The target is UPF0122 protein BM613_09180 from Sulfoacidibacillus: MNAPWNTLETHLLFDYYGALLTERQQKVLAMRLFDDLSLTEVAQELEITRQAVHDLFHRTVEQLKDYEQKLGLIAADRRRKKILDELIERLRKEFSVTEEILEALRDVMQG

The starting binder is a nanobody: QVQLQESGGGLVQAGGSLRLSCAASGNILRFRAMGWYRQAPGKEREFVAAIAYGGNTLYADSVKGRFTISRDNAKNTVYLQMNSLKPEDTAVYYCASIKYGYWGQGTQVTVSS

Computed backbone of the complex, before any changes:
């Protein structure tokens, strides 16, 4: 488990929707999530207050959550993966499809 | 392996309309969420609109009520209907996959006053 601001959920949101953010928002998220910088370190880098970093990060994460509520891309991918996993197991169990073919199918469907 | 091609740009008077198209080909699984971005000279590229495969949409505040994004899944094509155009809408418009980072070459839109 990463620090409270650096969660799997926040990483997924940024991965899916980061391109919709401004460059300033992307920079703050990347420094916090990928570089694991503290509020103080980010504030120093951006030459703004620690409170401004906190507010920007929080509002940006909320904006990303709103994007998922409206577009639903993470949820849709989870549903597709679940269905694919179930289909793979049925093919393996009921039709003796080789692991080579099943892996190729998974690669095509998941990208 | 996704290829994106924009069309429909041009010169139009303020208040006018244009319709942009983005045809996608290749690995269409990477095409399920698509969007439009724009970049004016000397400015950052900015988000304009996005559409999910199922039809859910998202718009930048600066274009809400004036622009409409839509898609034809049978043709693998995304559209941007731009109405009530303003000179500040002048930019190169790019079609892109959401998440996967595939971008088209861009199409110029110029709105004269």
């Amino acid at each position: 488990m990463n620090a409270p601001w650096n969660t799997l959920e926040t990483h997924l949101l940024f991965d899916y929707y980061g391109a919709l953010l401004t460059e300033r928002q992307q920079k703050v998220l990347a420094m916090r999530l990928f570089d694991d910088l503290s509020l103080t370190e980010v504030a120093q880098e951006l030459e703004i207050t620690r409170q401004a970093v906190h507010d920007l990060f929080h509002r940006t994460v909320e904006q990303l959550k709103d994007y998922e509520q409206k577009l639903g891309l993470i949820a849709a991918d989870r549903r597709r993966k679940k269905i694919l996993d179930e289909l793979i197991e049925r093919l393996r169990k009921e039709f003796s499809v080789t692991e080579e073919i099943l892996e190729a199918l998974r690669d095509v469907m998941q990208g | 392996q996704v290829q994106l091609q924009e069309s429909g740009g041009g010169l139009v008077q303020a208040g006018g309309s244009l319709r942009l198209s983005c045809a996608a080909s290749g690995n269409i699984l990477r095409f399920r969420a698509m969007g439009w971005y724009r970049q004016a000279p000397g400015k950052e590229r900015e988000f304009v609109a996005a559409i999910a495969y199922g039809g859910n949409t998202l718009y930048a505040d600066s274009v809400k009520g004036r622009f409409t994004i839509s898609r034809d899944n049978a043709k693998n094509t995304v559209y941007l209907q731009m109405n009530s155009l303003k000179p500040e809408d002048t930019a190169v418009y790019y079609c892109a996959s959401i998440k996967y980072g595939y971008w088209g070459q861009g199409t110029q839109v110029t709105v004269s006053s």

Numbering runs sequentially along each chain, not by an antibody scheme. The target's site is mostly helical. Tyr16, Tyr17, Ala19, Leu20, Tyr67, Leu71, Leu73 and Met109 offer nonpolar surface, while Asp15, Glu23, Lys70, Asp77 and Arg80 carry charge. Every structure and outcome here comes from a prediction model, and no binding was measured. Each variant is built from, and compared with, the best design so far, called the incumbent.

## Positions 32, 56, 57 and 99

The variant with Arg32→Gln, Asn56→Tyr, Thr57→Val and Lys99→Asn is predicted to bind about as well as the starting design. True or false? False; predicted binding is far worse. The binder's Arg32 and Lys99 formed salt bridges with the target's Asp77 and Asp15, which neutral amides cannot do. That may explain the loss, but the model cannot place this variant reliably.

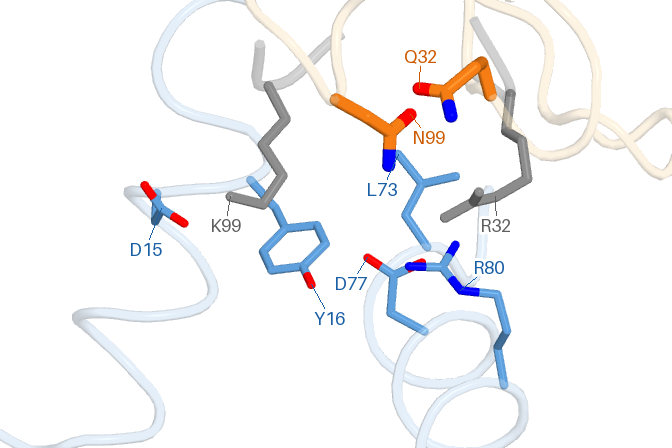
Lys99→Asn and Arg32→Gln, laid onto the earlier pose near the target's Asp15, Asp77 and Arg80, with old side chains gray, new ones orange and target residues blue. Only one of the repeated predictions is pictured each time, with dashes for its possible hydrogen bonds; a bond that most other predictions lack is treated as absent in the text.

## Positions 30, 53, 58 and 99

Can you say whether Arg30→Leu, Tyr53→Ser, Leu58→Ala and Lys99→Arg raise predicted binding? They do, and this variant becomes the incumbent. Arg99 keeps the salt bridge to the target's Asp15 and adds a hydrogen bond to its backbone. Ala58 touches the target's Lys70 as well as Tyr67 and Leu71, and the binder's Phe47 reaches Tyr67, perhaps because alanine allows a closer approach. Position 30 loses its hydrogen bond to the target's Gly111, and position 53 remains uninvolved. No single substitution can take the credit.

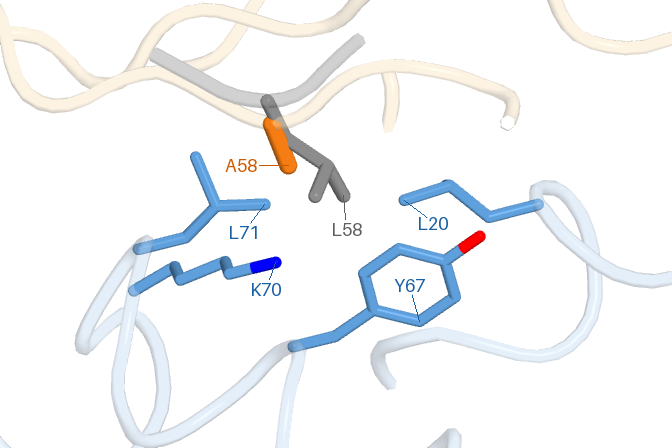
Leu58→Ala beside the target's Tyr67, Lys70 and Leu71.

## Positions 28 and 100

Do Ile28→Thr and Tyr100→Asn favour or disfavour binding? They favour it in the model, and both are carried forward. Tyr100 only grazed the target's Gly111, and neither new residue holds a steady contact, so the contacts do not explain the gain.

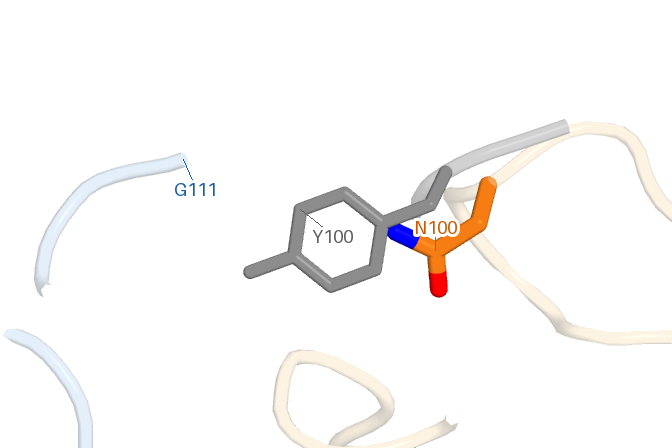
Tyr100→Asn near the target's Gly111.

## Positions 56 and 99

Is the variant with Asn56→Thr and Arg99→Ile predicted to bind more tightly than the incumbent? No, far less tightly. No dependable pose emerges. Asn56 only brushed the target, whereas Arg99 paired with the target's Asp15 and lay against Tyr16. Isoleucine has no charge to offer, making it the likelier cause.

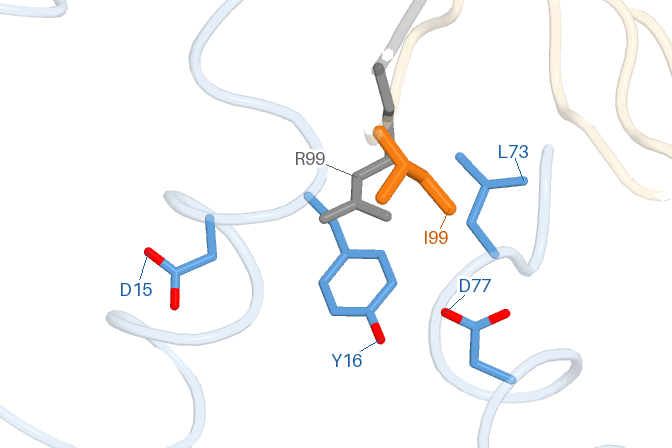
Arg99→Ile near the target's Asp15 and Tyr16.

## Positions 52 and 56

Is it true that Ala52→Gly with Asn56→Ser leaves predicted binding about equal? No; it is far worse. Ser56 gains a hydrogen bond to the backbone of the target's Lys70, but the binder's Ala58 loses that residue. Gly52 grazes the target's Leu71 and Leu73 as alanine did. Glycine may loosen CDR2, though the contacts hardly account for so large a drop.

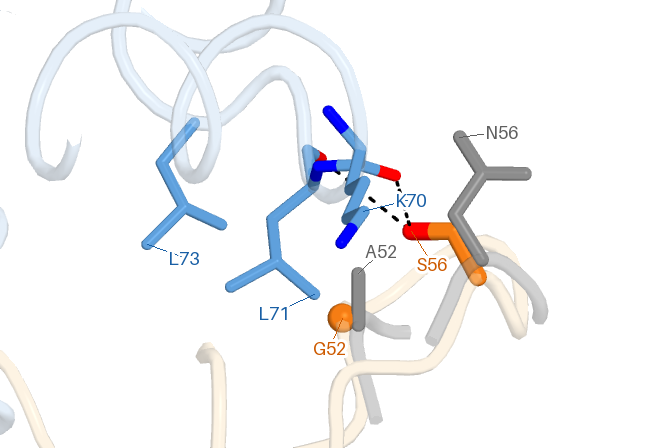
Asn56→Ser and Ala52→Gly beside the target's Lys70, Leu71 and Leu73.

## Positions 30 and 99

Would you say Leu30→Met and Arg99→Ser raise predicted binding? They don't; they lower it sharply. Position 30 trades contact with the target's Gly111 for Met109. Serine, short and uncharged, loses both the salt bridge to the target's Asp15 and the packing on Tyr16, which probably matters more.

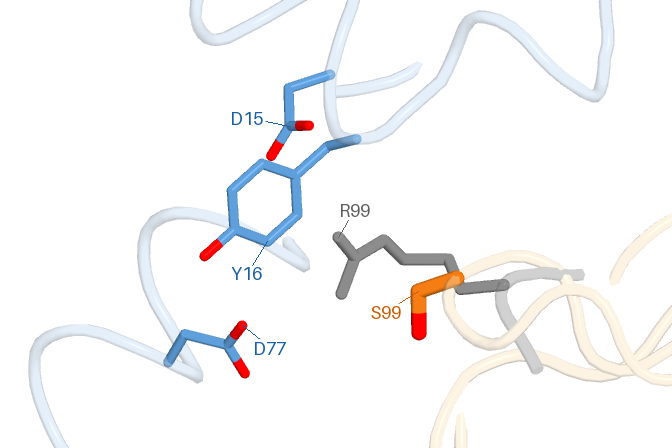
Arg99→Ser near the target's Asp15 and Tyr16.

## Positions 52, 56, 58 and 99

Which way do Ala52→Ile, Asn56→His, Ala58→Ser and Arg99→His move binding? They strongly disfavour it in the prediction, and the pose becomes uncertain. Histidine is shorter than arginine and mostly neutral, so it is a poor partner for the target's Asp15. The three CDR2 substitutions near the target's Leu71 may also contribute.

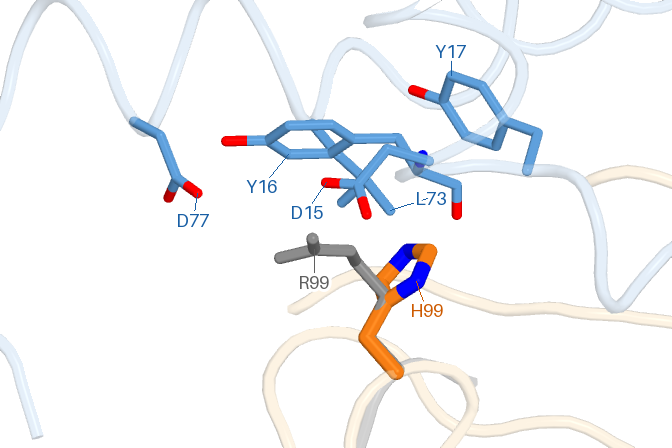
Arg99→His, laid onto the earlier pose near the target's Asp15 and Tyr16.

## Positions 52 and 56 again

Does the variant with Ala52→Thr and Asn56→Ile bind more tightly in the model? No, much less tightly. Both new residues pack on the target's Leu71, where the old ones made only glancing contact, and Thr52 also meets Leu73. However, the binder's Ala50 loses Leu71 and its Phe47 loses the target's Tyr67. The branched side chains may shift the binder, at a cost that new CDR1 contacts do not repay.

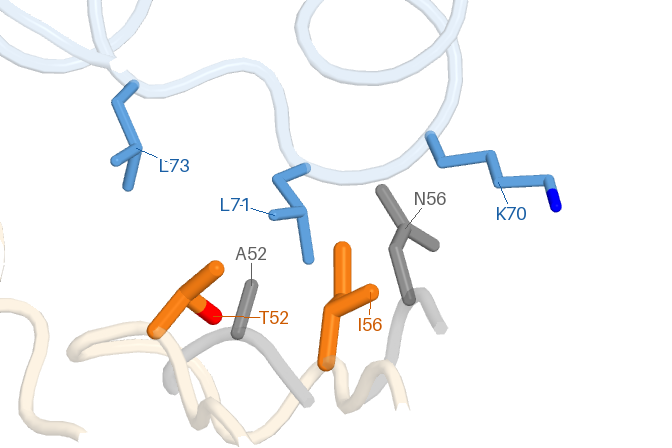
Ala52→Thr and Asn56→Ile beside the target's Lys70, Leu71 and Leu73.

## Positions 32, 58, 98 and 99

The variant with Arg32→Lys, Ala58→Trp, Ile98→Trp and Arg99→Trp matches the incumbent in predicted binding. True or false? False; it falls far short, with no trustworthy pose. Ala58 sat against the target's Tyr67, Lys70 and Leu71, and Ile98 against its Leu20. Tryptophans could crowd both spots, and the charge at 99 is gone too.

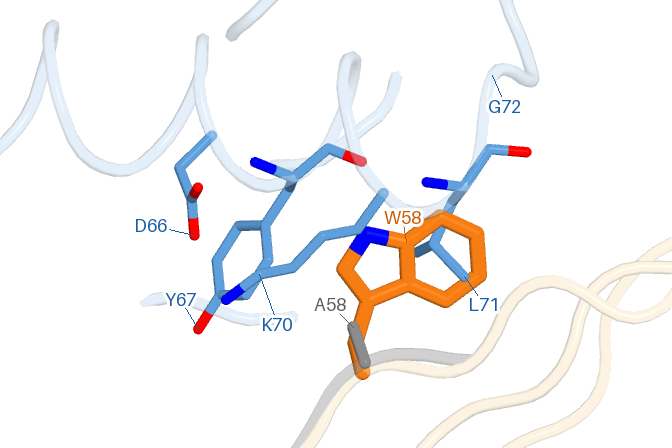
Ala58→Trp, laid onto the earlier pose beside the target's Tyr67, Lys70 and Leu71.

## Positions 58 and 98

Can you tell whether Ala58→Val and Ile98→Leu raise predicted binding? They don't; they lower it. Val58 keeps alanine's partners, while position 98 moves from the target's Leu20 to Leu73. The binder's Ala33, Phe47 and Ala50 each lose a contact, although Ala52 and Asn56 each gain one. Even conservative substitutions appear to disturb the fit on this nonpolar patch.

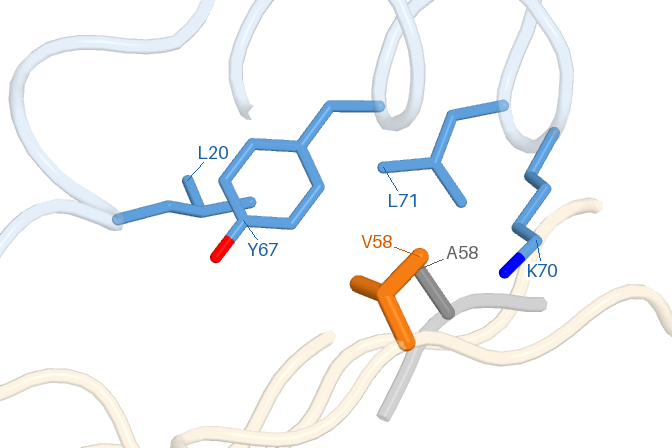
Ala58→Val beside the target's Leu20, Tyr67, Lys70 and Leu71.

## Positions 52, 57, 58 and 99

Do Ala52→Pro, Thr57→Asp, Ala58→Ile and Arg99→Glu help or hinder binding? They are predicted to hinder it greatly, and the model settles on no clear pose. Glutamate puts a negative charge where arginine paired with the target's Asp15, so repulsion is plausible. Proline could also distort CDR2.

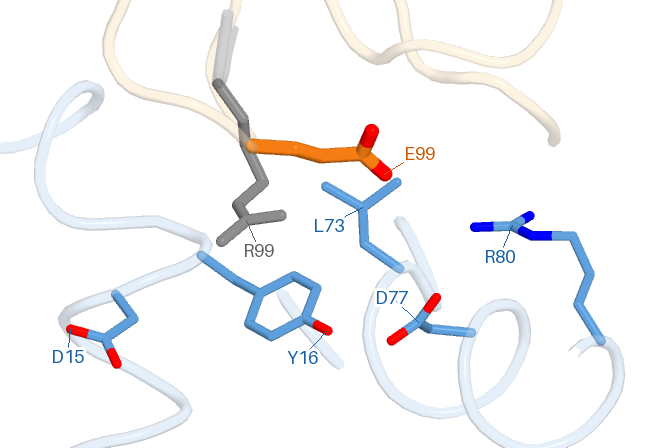
Arg99→Glu near the target's Asp15, Tyr16 and Asp77.

## Positions 50 and 56

Is the variant with Ala50→Val and Asn56→Gln expected to bind more tightly? No, about as tightly, and the incumbent stays. Val50 rests on the target's Leu71 as alanine did, and Gln56 now packs there too, while the binder's Ala58 loses the target's Lys70. There seems to be room for these slightly larger residues, but no net reward.

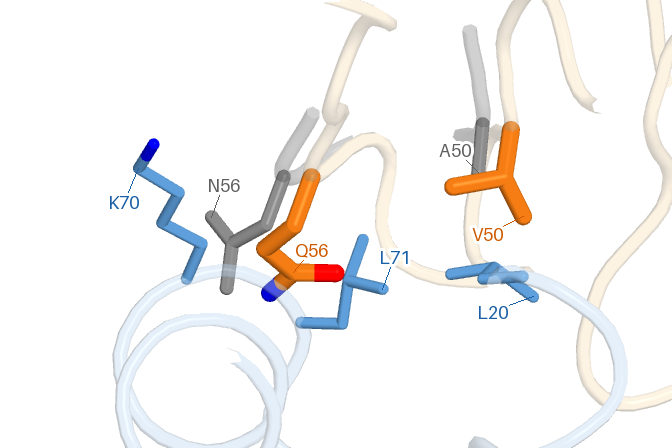
Ala50→Val and Asn56→Gln beside the target's Leu20, Lys70 and Leu71.

## Positions 33 and 101

With Ala33→Gly and Gly101→Pro, predicted binding stays about level. True or false? False; it improves, and this variant becomes the incumbent. Pro101 packs on the target's Ala19, where glycine had no steady contact, and may stiffen CDR3. Gly33 eases off the target's Leu73. The binder's Phe31 now meets the target's Arg80 and Met109, its Tyr37 reaches Leu20, and its Arg32 no longer sits near the like-charged Arg80. Either substitution, or both, could be responsible.

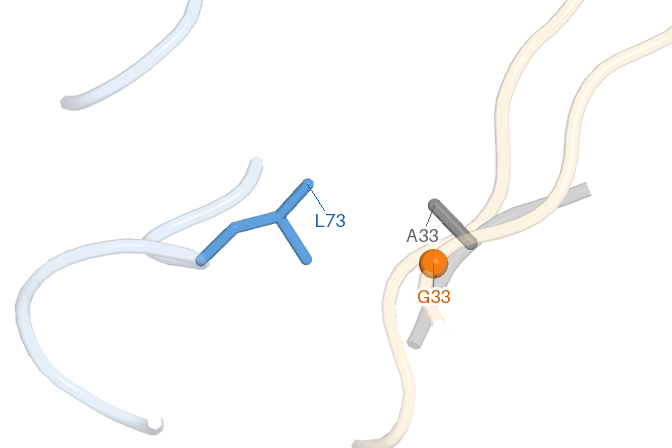
Ala33→Gly beside the target's Leu73.

## Positions 33 and 98

Would you expect Gly33→Leu and Ile98→Ala to raise binding? They don't; the prediction drops steeply. Ile98 packed on the target's Tyr17, Leu20 and Leu73, whereas alanine just skims Ala19 and Leu20. Leu33 takes over contact with Tyr17 and Leu73 and adds Leu71, but the binder's Phe31 and Tyr37 lose their recent gains. Bulk at 33 apparently cannot stand in for bulk at 98, even with Arg32 bridging to the target's Asp77.

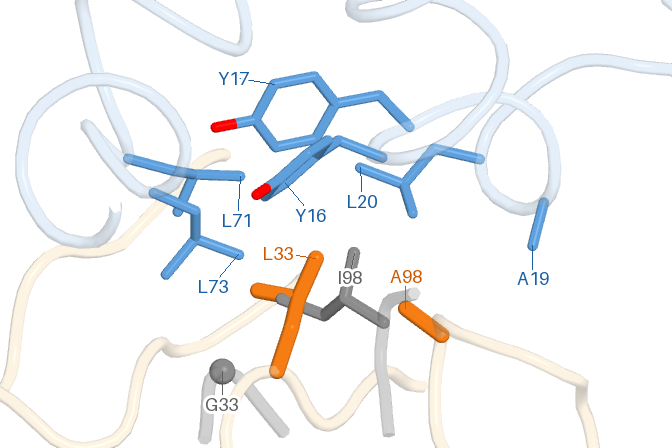
Ile98→Ala and Gly33→Leu among the target's Tyr17, Leu20, Leu71 and Leu73.

## Positions 52 and 101

Do Ala52→Ser and Pro101→Gly favour or disfavour predicted binding? They disfavour it heavily. Ser52 still packs on the target's Leu71, but Gly101 gives up Ala19. The binder's Glu44 also loses a hydrogen bond to the backbone of the target's Glu23, and Arg99 loses packing on Asp15. This suggests that proline helps hold the interface in place, although serine may share the blame.

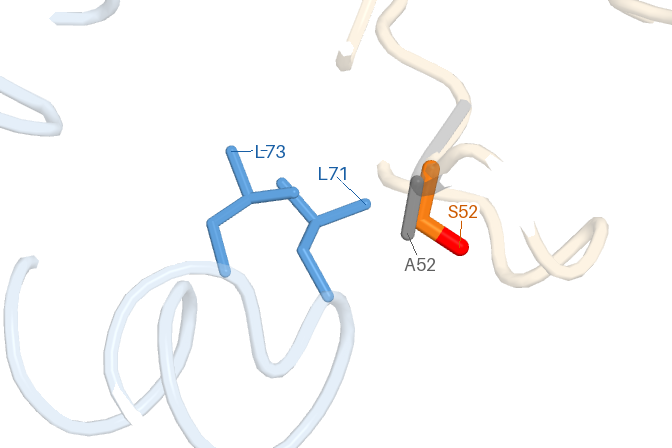
Ala52→Ser beside the target's Leu71 and Leu73.

## Positions 56 and 99 again

Does the model have the variant with Asn56→Leu and Arg99→Tyr binding more tightly? No, far less tightly. Leu56 packs on the target's Lys70, which asparagine only brushed. Tyr99 still lies against the target's Asp15 and Tyr16, but lacks arginine's salt bridge to the first and hydrogen bond to the second. Filling this spot without a positive charge seems insufficient.

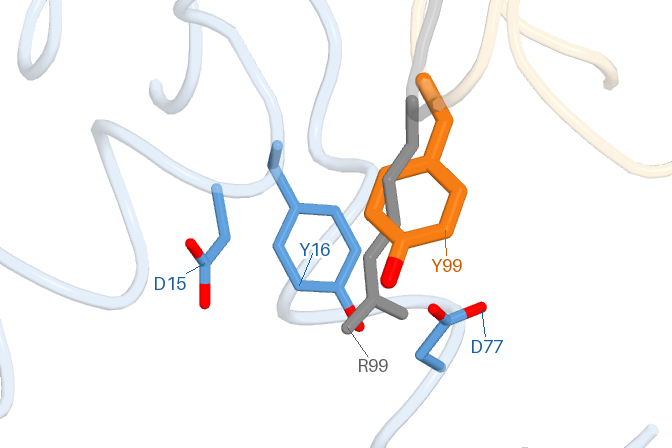
Arg99→Tyr beside the target's Asp15 and Tyr16.

## Positions 31 and 52

Is it true that Phe31→Asp with Ala52→Asn leaves predicted binding about equal? It is, and the incumbent stays. Asp31 gives up packing on the target's Arg80 and Met109, retaining only a faint touch on Arg80. Asn52 keeps contact with the target's Leu71 and adds a hydrogen bond to its backbone. The two effects may cancel, or both may be minor.

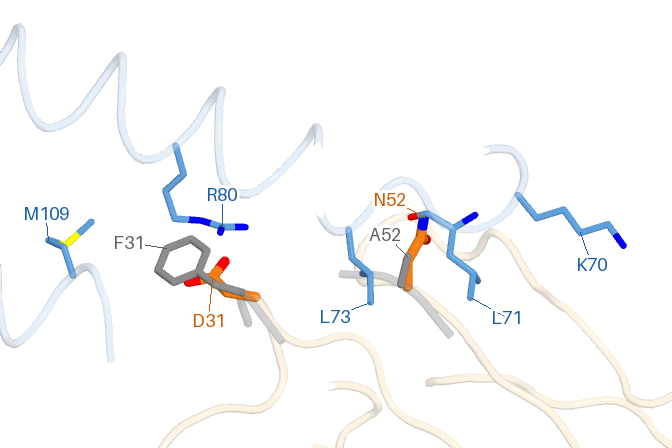
Phe31→Asp and Ala52→Asn near the target's Leu71, Arg80 and Met109.

## What this target wants

The best design carries Ile28→Thr, Arg30→Leu, Ala33→Gly, Tyr53→Ser, Leu58→Ala, Lys99→Arg, Tyr100→Asn and Gly101→Pro. It is predicted to bind far better than the start, with a confidently modelled interface.

Its sequence is: QVQLQESGGGLVQAGGSLRLSCAASGNTLLFRGMGWYRQAPGKEREFVAAIASGGNTAYADSVKGRFTISRDNAKNTVYLQMNSLKPEDTAVYYCASIRNPYWGQGTQVTVSS

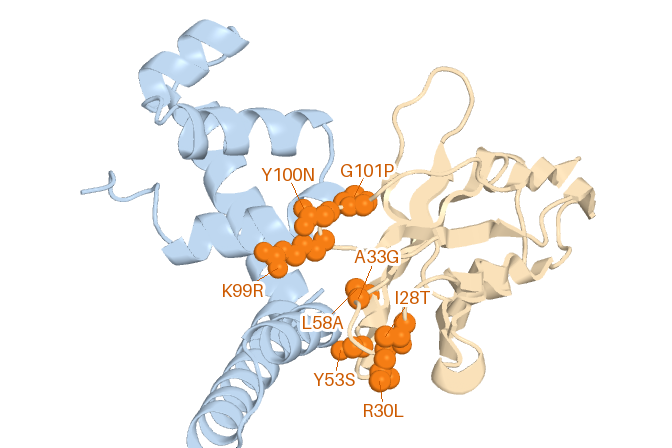
The final complex, with the target pale blue, the binder pale orange and side chains that differ from the start as orange spheres.

The predictions favour a long, positive side chain at binder position 99, preferably arginine, against the target's Asp15 and Tyr16. Every variant without one fares far worse, though each also has other substitutions. They favour isoleucine at 98, on the target's Tyr17, Leu20 and Leu73, along with proline at 101, on Ala19, and glycine at 33. The framework's Tyr37 and Phe47 cover the target's Ala19, Leu20 and Tyr67.

Around the target's Leu71, alanines at binder positions 50, 52 and 58 suit the model. Val50 with Gln56 is tolerated, as is Asn52 with Asp31. The predictions argue against removing or reversing the charge at 99, enlarging 58, and moving bulk from 98 to 33. They also give little reason to add a contact that displaces the packing already there.